The target was a lipoprotein SmpA/OmlA domain-containing protein from Pseudomonadaceae.

Target sequence: MNKICVIAAALLLSACATTGGRPISQQQVEAIKPGQTTRDDLLSAFGKPLVQSKNSDGTEVLGWGYAKVGFAGSSYENQSISVIFGQDGKVVSYTTSQTANPY

Starting minibinder: SGLRRIYRRAVRAFIRRDFEAFKRLLKEALKEVEKRDDETLKNTLKEAIKFFEENDDEDDGEAIAYAGFIIDFIKSAANQ

The two are predicted to dock like this:
């Protein structure tokens, strides 16, 4: 098998998984302090949110996530955090989730 | 519950990269939650539906991350 065939096969294998987002570090999650951590703090920590919505009472939800799906559905990994901010721009509450291989 | 069944179907659609099925399942989830008094849940699902109707690139990293986020969101709602 010549080097060109080996390189081509390696490129096909390296394209086996599709990923999105940034992994969410547990250290960053543990640093969140409700009542103190601000919206800007989390934008700096997690980057651009995937989800941003405001409720009629002035509270706001930001969401971040990371997902990886293996070739032909061979694997599945998901990490997410959803944060509710009060009108003062400080964290009221947050929910995290982590799922791998749900089969 | 209906949301738990929708969650399981959404995971299968996402793993298969069947985003047409995934979009239909998001709309089913919205119908299930319209009865709830949860503005965040409804608004998040509505925005997700709009995103996937406007974005057809299944290899887009943002779409992959968003789909994963919404699946977890539905899972959480199903456990309430």
């Amino acid at each position: 098998m010549n080097k060109i065939c080996v390189i081509a096969a390696a490129l096909l294998l390296s394209a086996c998984a599709t990923t999105g987002g940034r992994p969410i570090s547990q250290q960053q999650v543990e640093a969140i302090k409700p009542g103190q951590t601000t919206r800007d703090d989390l934008l700096s920590a997690f980057g651009k949110p995937l989800v941003q919505s405001k409720n009629s009472d002035g509270t706001e939800v930001l969401g971040w996530g990371y997902a990886k799906v293996g070739f032909a559905g061979s694997s599945y990994e998901n990490q997410s955090i959803s944060v509710i901010f009060g009108q003062d721009g400080k964290v009221v509450s947050y929910t995290t989730s982590q799922t791998a291989n749900p089969y | 519950s209906g949301l738990r069944r929708i969650y399981r179907r959404a995971v299968r659609a996402f793993i298969r990269r069947d985003f047409e099925a995934f979009k239909r399942l998001l709309k089913e989830a919205l119908k299930e939650v319209e009865k709830r008094d949860d503005e965040t849940l409804k608004n998040t699902l509505k925005e997700a539906i709009k995103f996937f109707e406007e974005n057809d690139d299944e290899d887009d990293g943002e779409a992959i991350a968003y789909a994963g986020f919404i699946i977890d969101f539905i899972k959480s709602a199903a456990n309430q």

All structures and binding effects below were predicted from computer models of the interface, not measured.

## Mutant 1: E58H + I64V

The binder's Glu58, in a loop, had no stable contact, while Ile64 on helix 4 packed against target Thr18, Thr19, Gly20 and Ala67. The mutant scored level with the starting design, which remained the current lead. His58 also stayed clear of the target, and the smaller Val64 kept only Thr18 and Ala67, a trim that seemed tolerable.

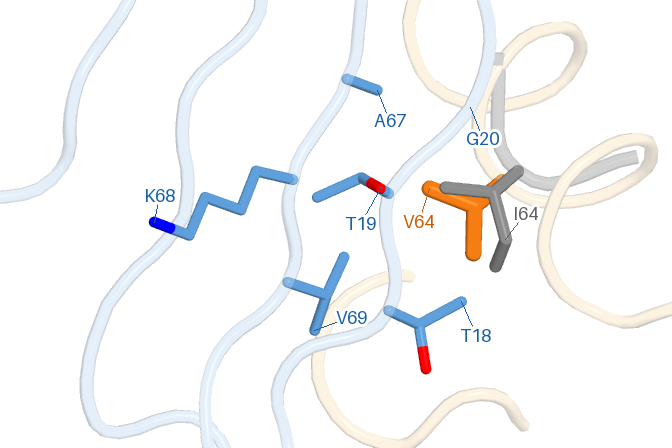
I64V, with the old side chain gray, the new one orange, and target residues including Thr18, Thr19, Gly20 and Ala67 blue. Throughout, dashed lines are the polar contacts of just the one model drawn; some don't hold up in repeat predictions, and the text doesn't count them.

## Mutant 2: I15L + F73Y

Ile15 on binder helix 1 rested on target Gly73 and Tyr76; binder Phe73 had no steady partner. Predicted binding was essentially unchanged, and neither swap was kept. Leu15 made the same contacts and Tyr73 only grazed target Ser82.

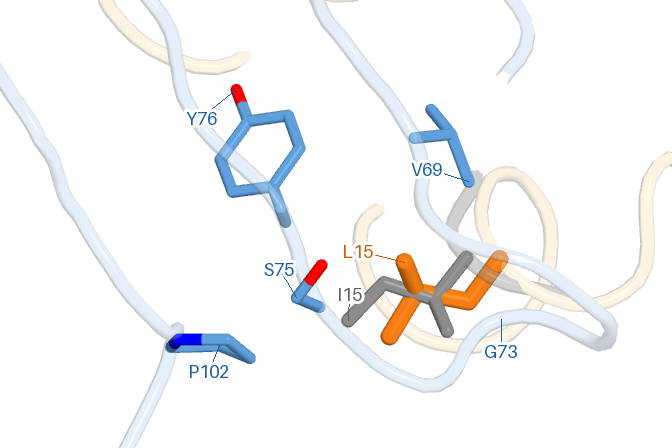
I15L near target Gly73 and Tyr76.

## Mutant 3: F14Y + T40D

The binder's Phe14 packed against target Val69 and Tyr76, and Thr40 on helix 3 hydrogen-bonded to target Asn55 and touched Val61. The predicted effect was strongly negative. No reliable bound arrangement emerged. Both swaps added polarity beside nonpolar surface, so either could have been responsible.

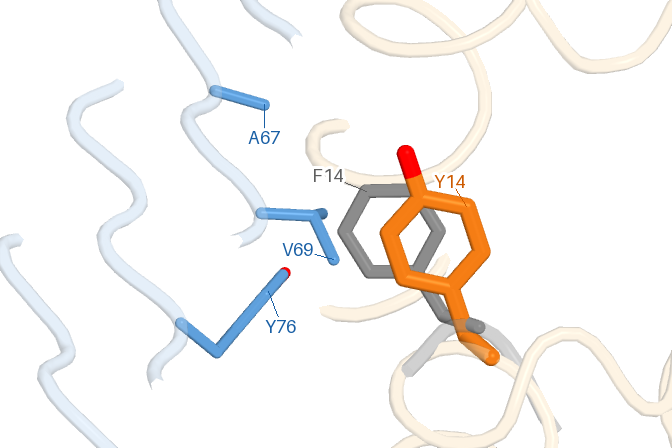
F14Y near target Val69 and Tyr76.

## Mutant 4: E39N + D72Y

Binder Glu39 lay against target Asn55 and Ser56, hydrogen-bonding to the serine's side chain and backbone. Binder Asp72 bonded to target Asn78 and Ser80 and touched Ser97. This mutant was predicted to bind far more weakly. The model could not place it with confidence. Shortening one hydrogen-bonding side chain or crowding the other's polar site with a ring might explain this.

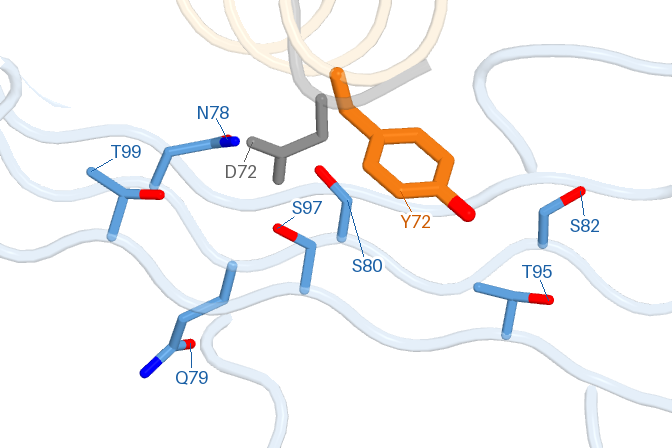
D72Y near target Asn78, Ser80 and Ser97.

## Mutant 5: E39D + I71Q

Here the binder's Glu39, bonded to target Ser56, was changed along with Ile71, which brushed target Tyr76. The mutant scored below the current lead. Asp39 lost the hydrogen bonds and Gln71 made no lasting contact. Aspartate kept the charge but perhaps lacked the reach, though Gln71 could share the blame.

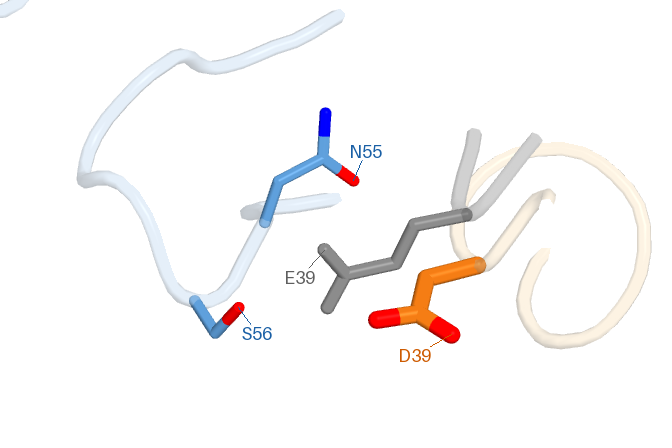
E39D near target Asn55 and Ser56.

## Mutant 6: T44V + E54K

On binder helix 3, Thr44 skimmed target Val51 and Ser53, and Glu54 had no steady contact. The pair was predicted to strengthen binding and became the current lead. Val44 packed against target Val51, plausibly because a methyl suited that nonpolar neighbor better than a hydroxyl. Lys54 stayed off the interface, but its charge reversal may also have contributed.

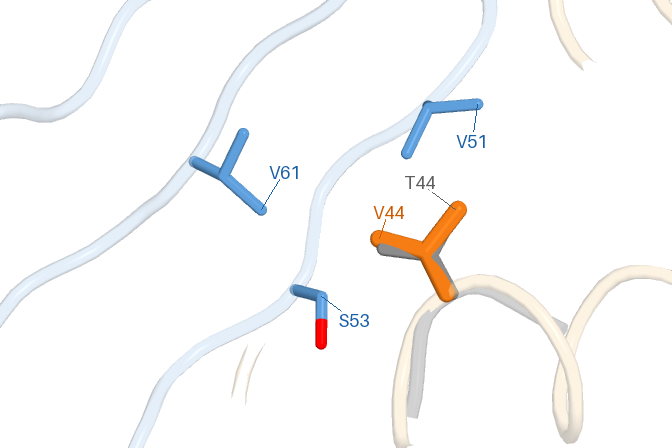
T44V near target Val51, Ser53 and Val61.

## Mutant 7: F69M + K75E

The binder's Phe69 covered target Val51, Gly63, Ser80 and Ser82, and Lys75 hydrogen-bonded to target Thr99. The predicted effect was neutral, so the current lead stood. Met69 traded Ser82 for Trp64, while Glu75 lost the bond. Small packing gains elsewhere on helix 4 may have offset the losses.

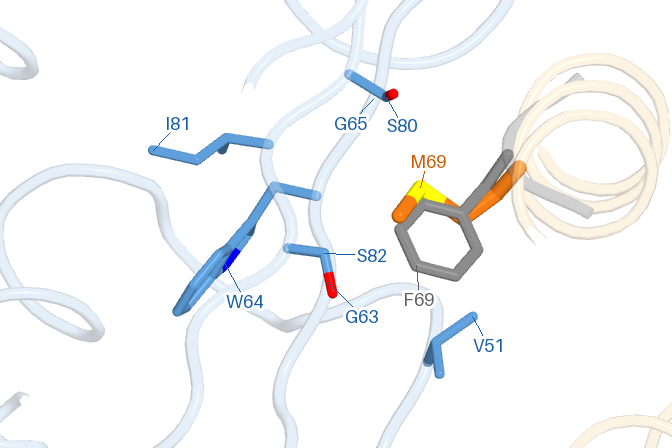
F69M near target Val51, Gly63, Trp64 and Ser80.

## Mutant 8: D72N

Binder Asp72 hydrogen-bonded to target Asn78 and Ser80. Its amide counterpart scored about the same and was not kept. Asn72 preserved those bonds and added one to target Thr99, suggesting that this site did not require a negative charge.

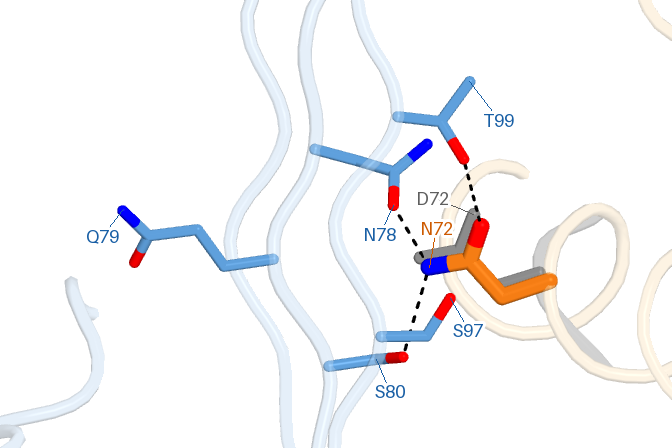
D72N near target Asn78, Ser80 and Thr99.

## Mutant 9: D72E

The same binder aspartate, lying against target Asn78, Ser80 and Ser97, was lengthened by one methylene. The mutant was predicted to bind more tightly and became the current lead. Glu72 hydrogen-bonded to target Asn78, Ser97 and Thr99 and packed against Ser80 and Gln98. Extra reach across these polar strands was the likely advantage. Elsewhere, binder Ile15 gained target Ala72 and Pro102, and Arg17 bonded to the backbone of target Val69.

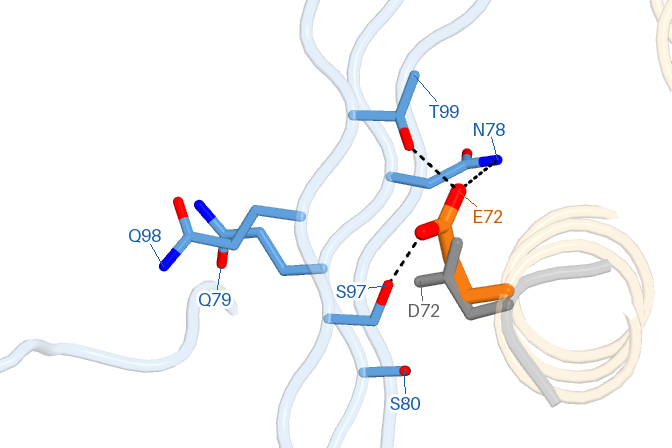
D72E near target Asn78, Ser80, Ser97, Gln98 and Thr99.

## Mutant 10: E39L + I64L

Binder Glu39 still bonded to target Ser56, and Ile64 spanned target Thr18 to Gly20, Ala67 and Val69. The two leucines were predicted to weaken binding. Leu39, unable to hydrogen-bond through its side chain, only packed against Asn55, and Leu64 lost Gly20 and Val69. The missing polar anchor was a plausible cause, although the swaps were not separated.

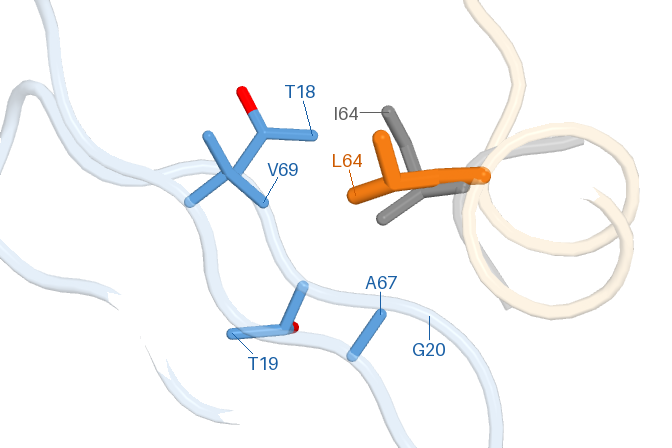
I64L near target Thr18, Thr19, Gly20, Ala67 and Val69.

## Mutant 11: R17Q

From a binder loop, Arg17 hydrogen-bonded to target Thr18 and the backbone of Val69, and also packed against that valine. The predicted effect was negative. Gln17 held only Thr18, suggesting that arginine's length and broad guanidinium group helped it bridge both sites.

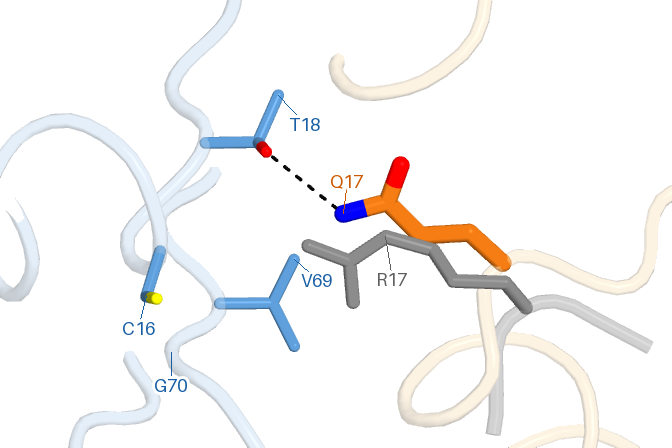
R17Q near target Thr18 and Val69.

## Mutant 12: Y66V + S76N

On binder helix 4, Tyr66 packed against target Leu50 and Val51, and Ser76 lightly touched target Thr95 and Ser97. This mutant scored above the current lead and replaced it. Val66 kept only Leu50, Asn76 remained marginal, and binder Val44 shifted from target Val51 to Val61. Removing the ring may have let the helices settle, but the contacts did not clearly explain the gain or assign it to either swap.

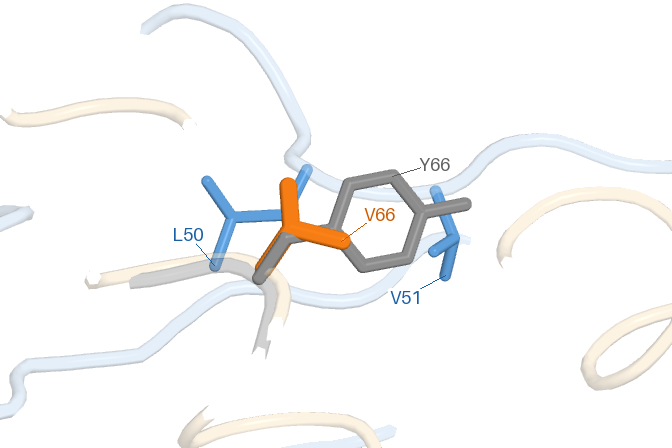
Y66V near target Leu50 and Val51.

## Mutant 13: F73Y

The binder's Phe73 now packed against target Ser82. Adding a hydroxyl left predicted binding about where it was, and the swap was dropped. Tyr73 made the same contact without forming a hydrogen bond to the target.

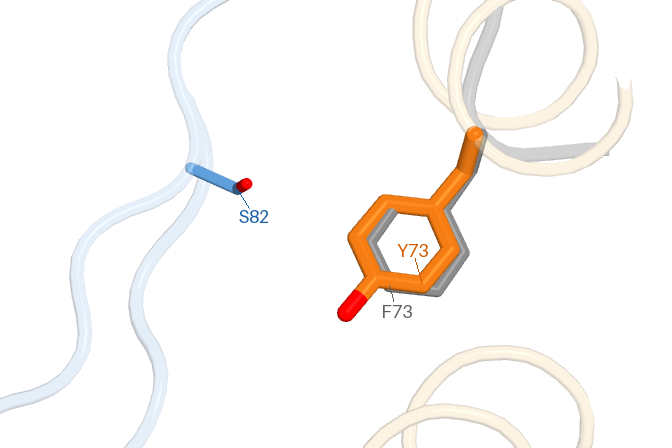
F73Y near target Ser82.

## Mutant 14: Y7W + G68V

Binder Tyr7 grazed target Thr99 and Pro102, and Gly68 sat just within reach of target Ala67 and Asn78. The mutant was predicted to bind more weakly. Trp7 had no stable contact. Val68 packed against target Ala67, Tyr76 and Asn78, but binder Val11 lost Tyr76 and Ile15 lost Ala72 and Pro102. Added bulk from either swap may have displaced helix 1.

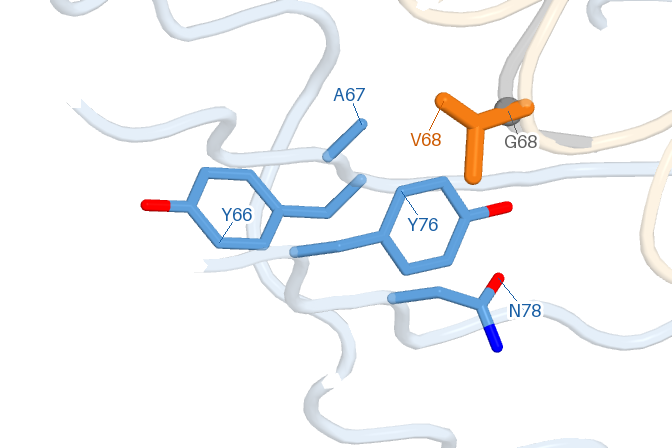
G68V near target Ala67, Tyr76 and Asn78.

## Mutant 15: I64V + F73Y

The binder's Ile64 lay across target Thr18 to Gly20, Ala67 and Val69, with Phe73 against target Ser82. The mutant scored alongside the current lead, which was retained. Val64 gave up only Val69, and Tyr73 kept Ser82. Either β-branched side chain seemed adequate at position 64.

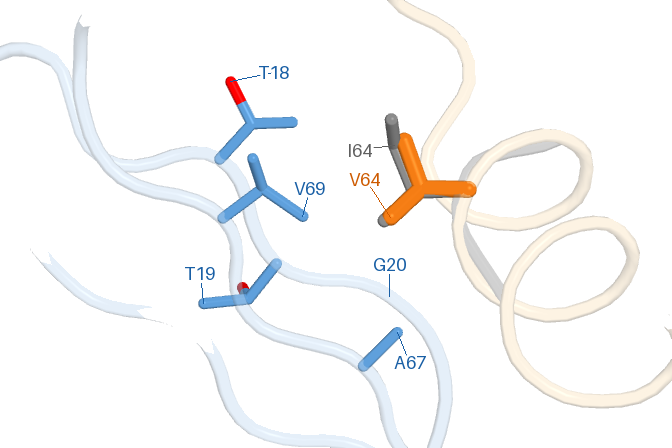
I64V near target Thr18, Thr19, Gly20, Ala67 and Val69.

## Mutant 16: I15L

Binder Ile15 by now touched target Ala72, Gly73, Tyr76, Pro102 and Tyr103. Leucine made no appreciable difference to predicted binding and was not adopted. It kept only Tyr76, hinting that the surrounding loop contacts added little.

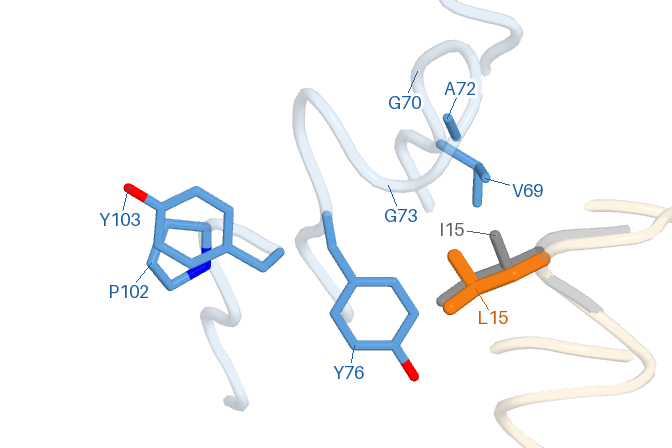
I15L near target Ala72, Gly73, Tyr76, Pro102 and Tyr103.

## Mutant 17: A65Q

The binder's small Ala65 fitted against target Gly20 and Leu50. The swap was predicted to weaken binding. Gln65 added contact with target Gly21 and a hydrogen bond to the backbone of target Gly65, yet binder Ile64 lost Gly20 and Val66 lost Leu50. The larger side chain probably pushed its neighbors away.

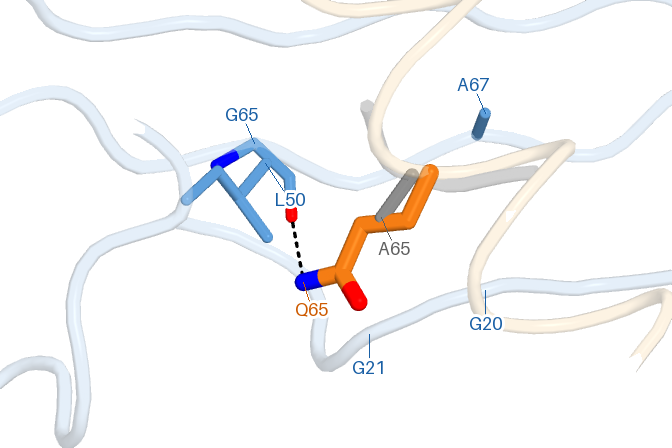
A65Q near target Gly20, Gly21, Leu50 and Gly65.

## Mutant 18: V44T + A65K

Binder Val44 packed against target Val61, and Ala65 against target Gly20 and Leu50. This mutant scored far below the current lead. Thr44 only brushed target Val51 and Val61. Lys65 reached Gly21, while binder Ile64 lost Thr19 and Gly20 and Val66 again lost Leu50. Crowding at position 65 likely recurred, perhaps compounded by the charge and by looser packing at 44.

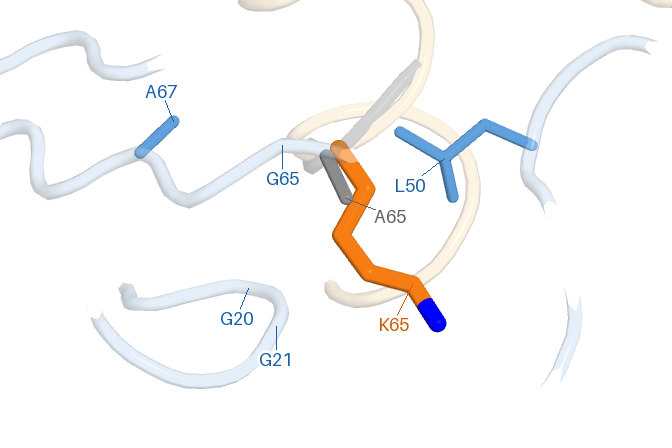
A65K near target Gly20, Gly21 and Leu50.

## Mutant 19: E39D + F69M

The binder's Glu39 touched target Asn55 and bonded to Ser56, while Phe69 covered target Leu50, Val51, Gly63 and Ser80. The predicted effect was negative. Asp39 kept the Ser56 bonds this time but no longer packed against either residue; Met69 kept its predecessor's contacts and added Trp64. Since methionine had been tolerated in mutant 7, the shorter acid was the likelier cause, though neither swap was tested alone.

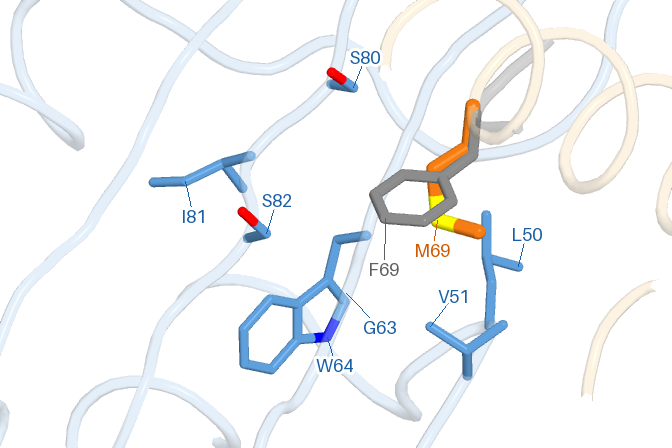
F69M near target Leu50, Val51, Gly63, Trp64 and Ser80.

## The final design

Mutant 12 was the best overall, carrying T44V + E54K + Y66V + D72E + S76N. It was predicted to bind far more tightly than the starting design, with a confidently modelled interface.

Final sequence: SGLRRIYRRAVRAFIRRDFEAFKRLLKEALKEVEKRDDETLKNVLKEAIKFFEKNDDEDDGEAIAVAGFIIEFIKNAANQ

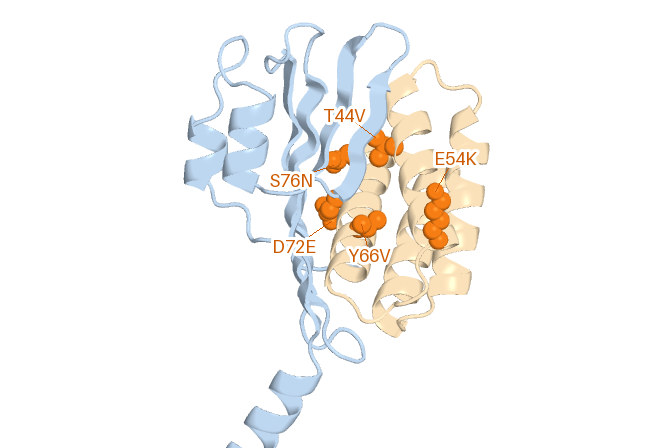
The final complex, with the target pale blue, the binder pale orange and the side chains that differ from the start as orange spheres.

## What the target favors

The predictions favored a nonpolar center on binder helix 4: isoleucine or valine at 64 against target Thr18 to Gly20 and Ala67, a small alanine at 65, and phenylalanine (or possibly methionine) at 69 over target Leu50, Val51 and Gly63. Valines at 44 and 66 suited the adjoining surface, although each arrived with a second swap. On helix 1, Val11, Phe14 and isoleucine or leucine at 15 gathered around target Tyr76.

Around this center, the models preferred long polar side chains from the binder: Glu72 reaching target Ser97 and Thr99, Arg17 bridging target Thr18 and Val69, and Glu39 at target Ser56, with Thr40 and Asn43 bonding to target Asn55.

The predictions argued most directly against enlarging binder position 65 or shortening Arg17. Paired swaps also cautioned against replacing Glu39, adding bulk at 7 or 68, placing a ring at 72, or raising polarity at 14 or 40. New contacts were no sign of tighter predicted binding when neighboring residues lost their own.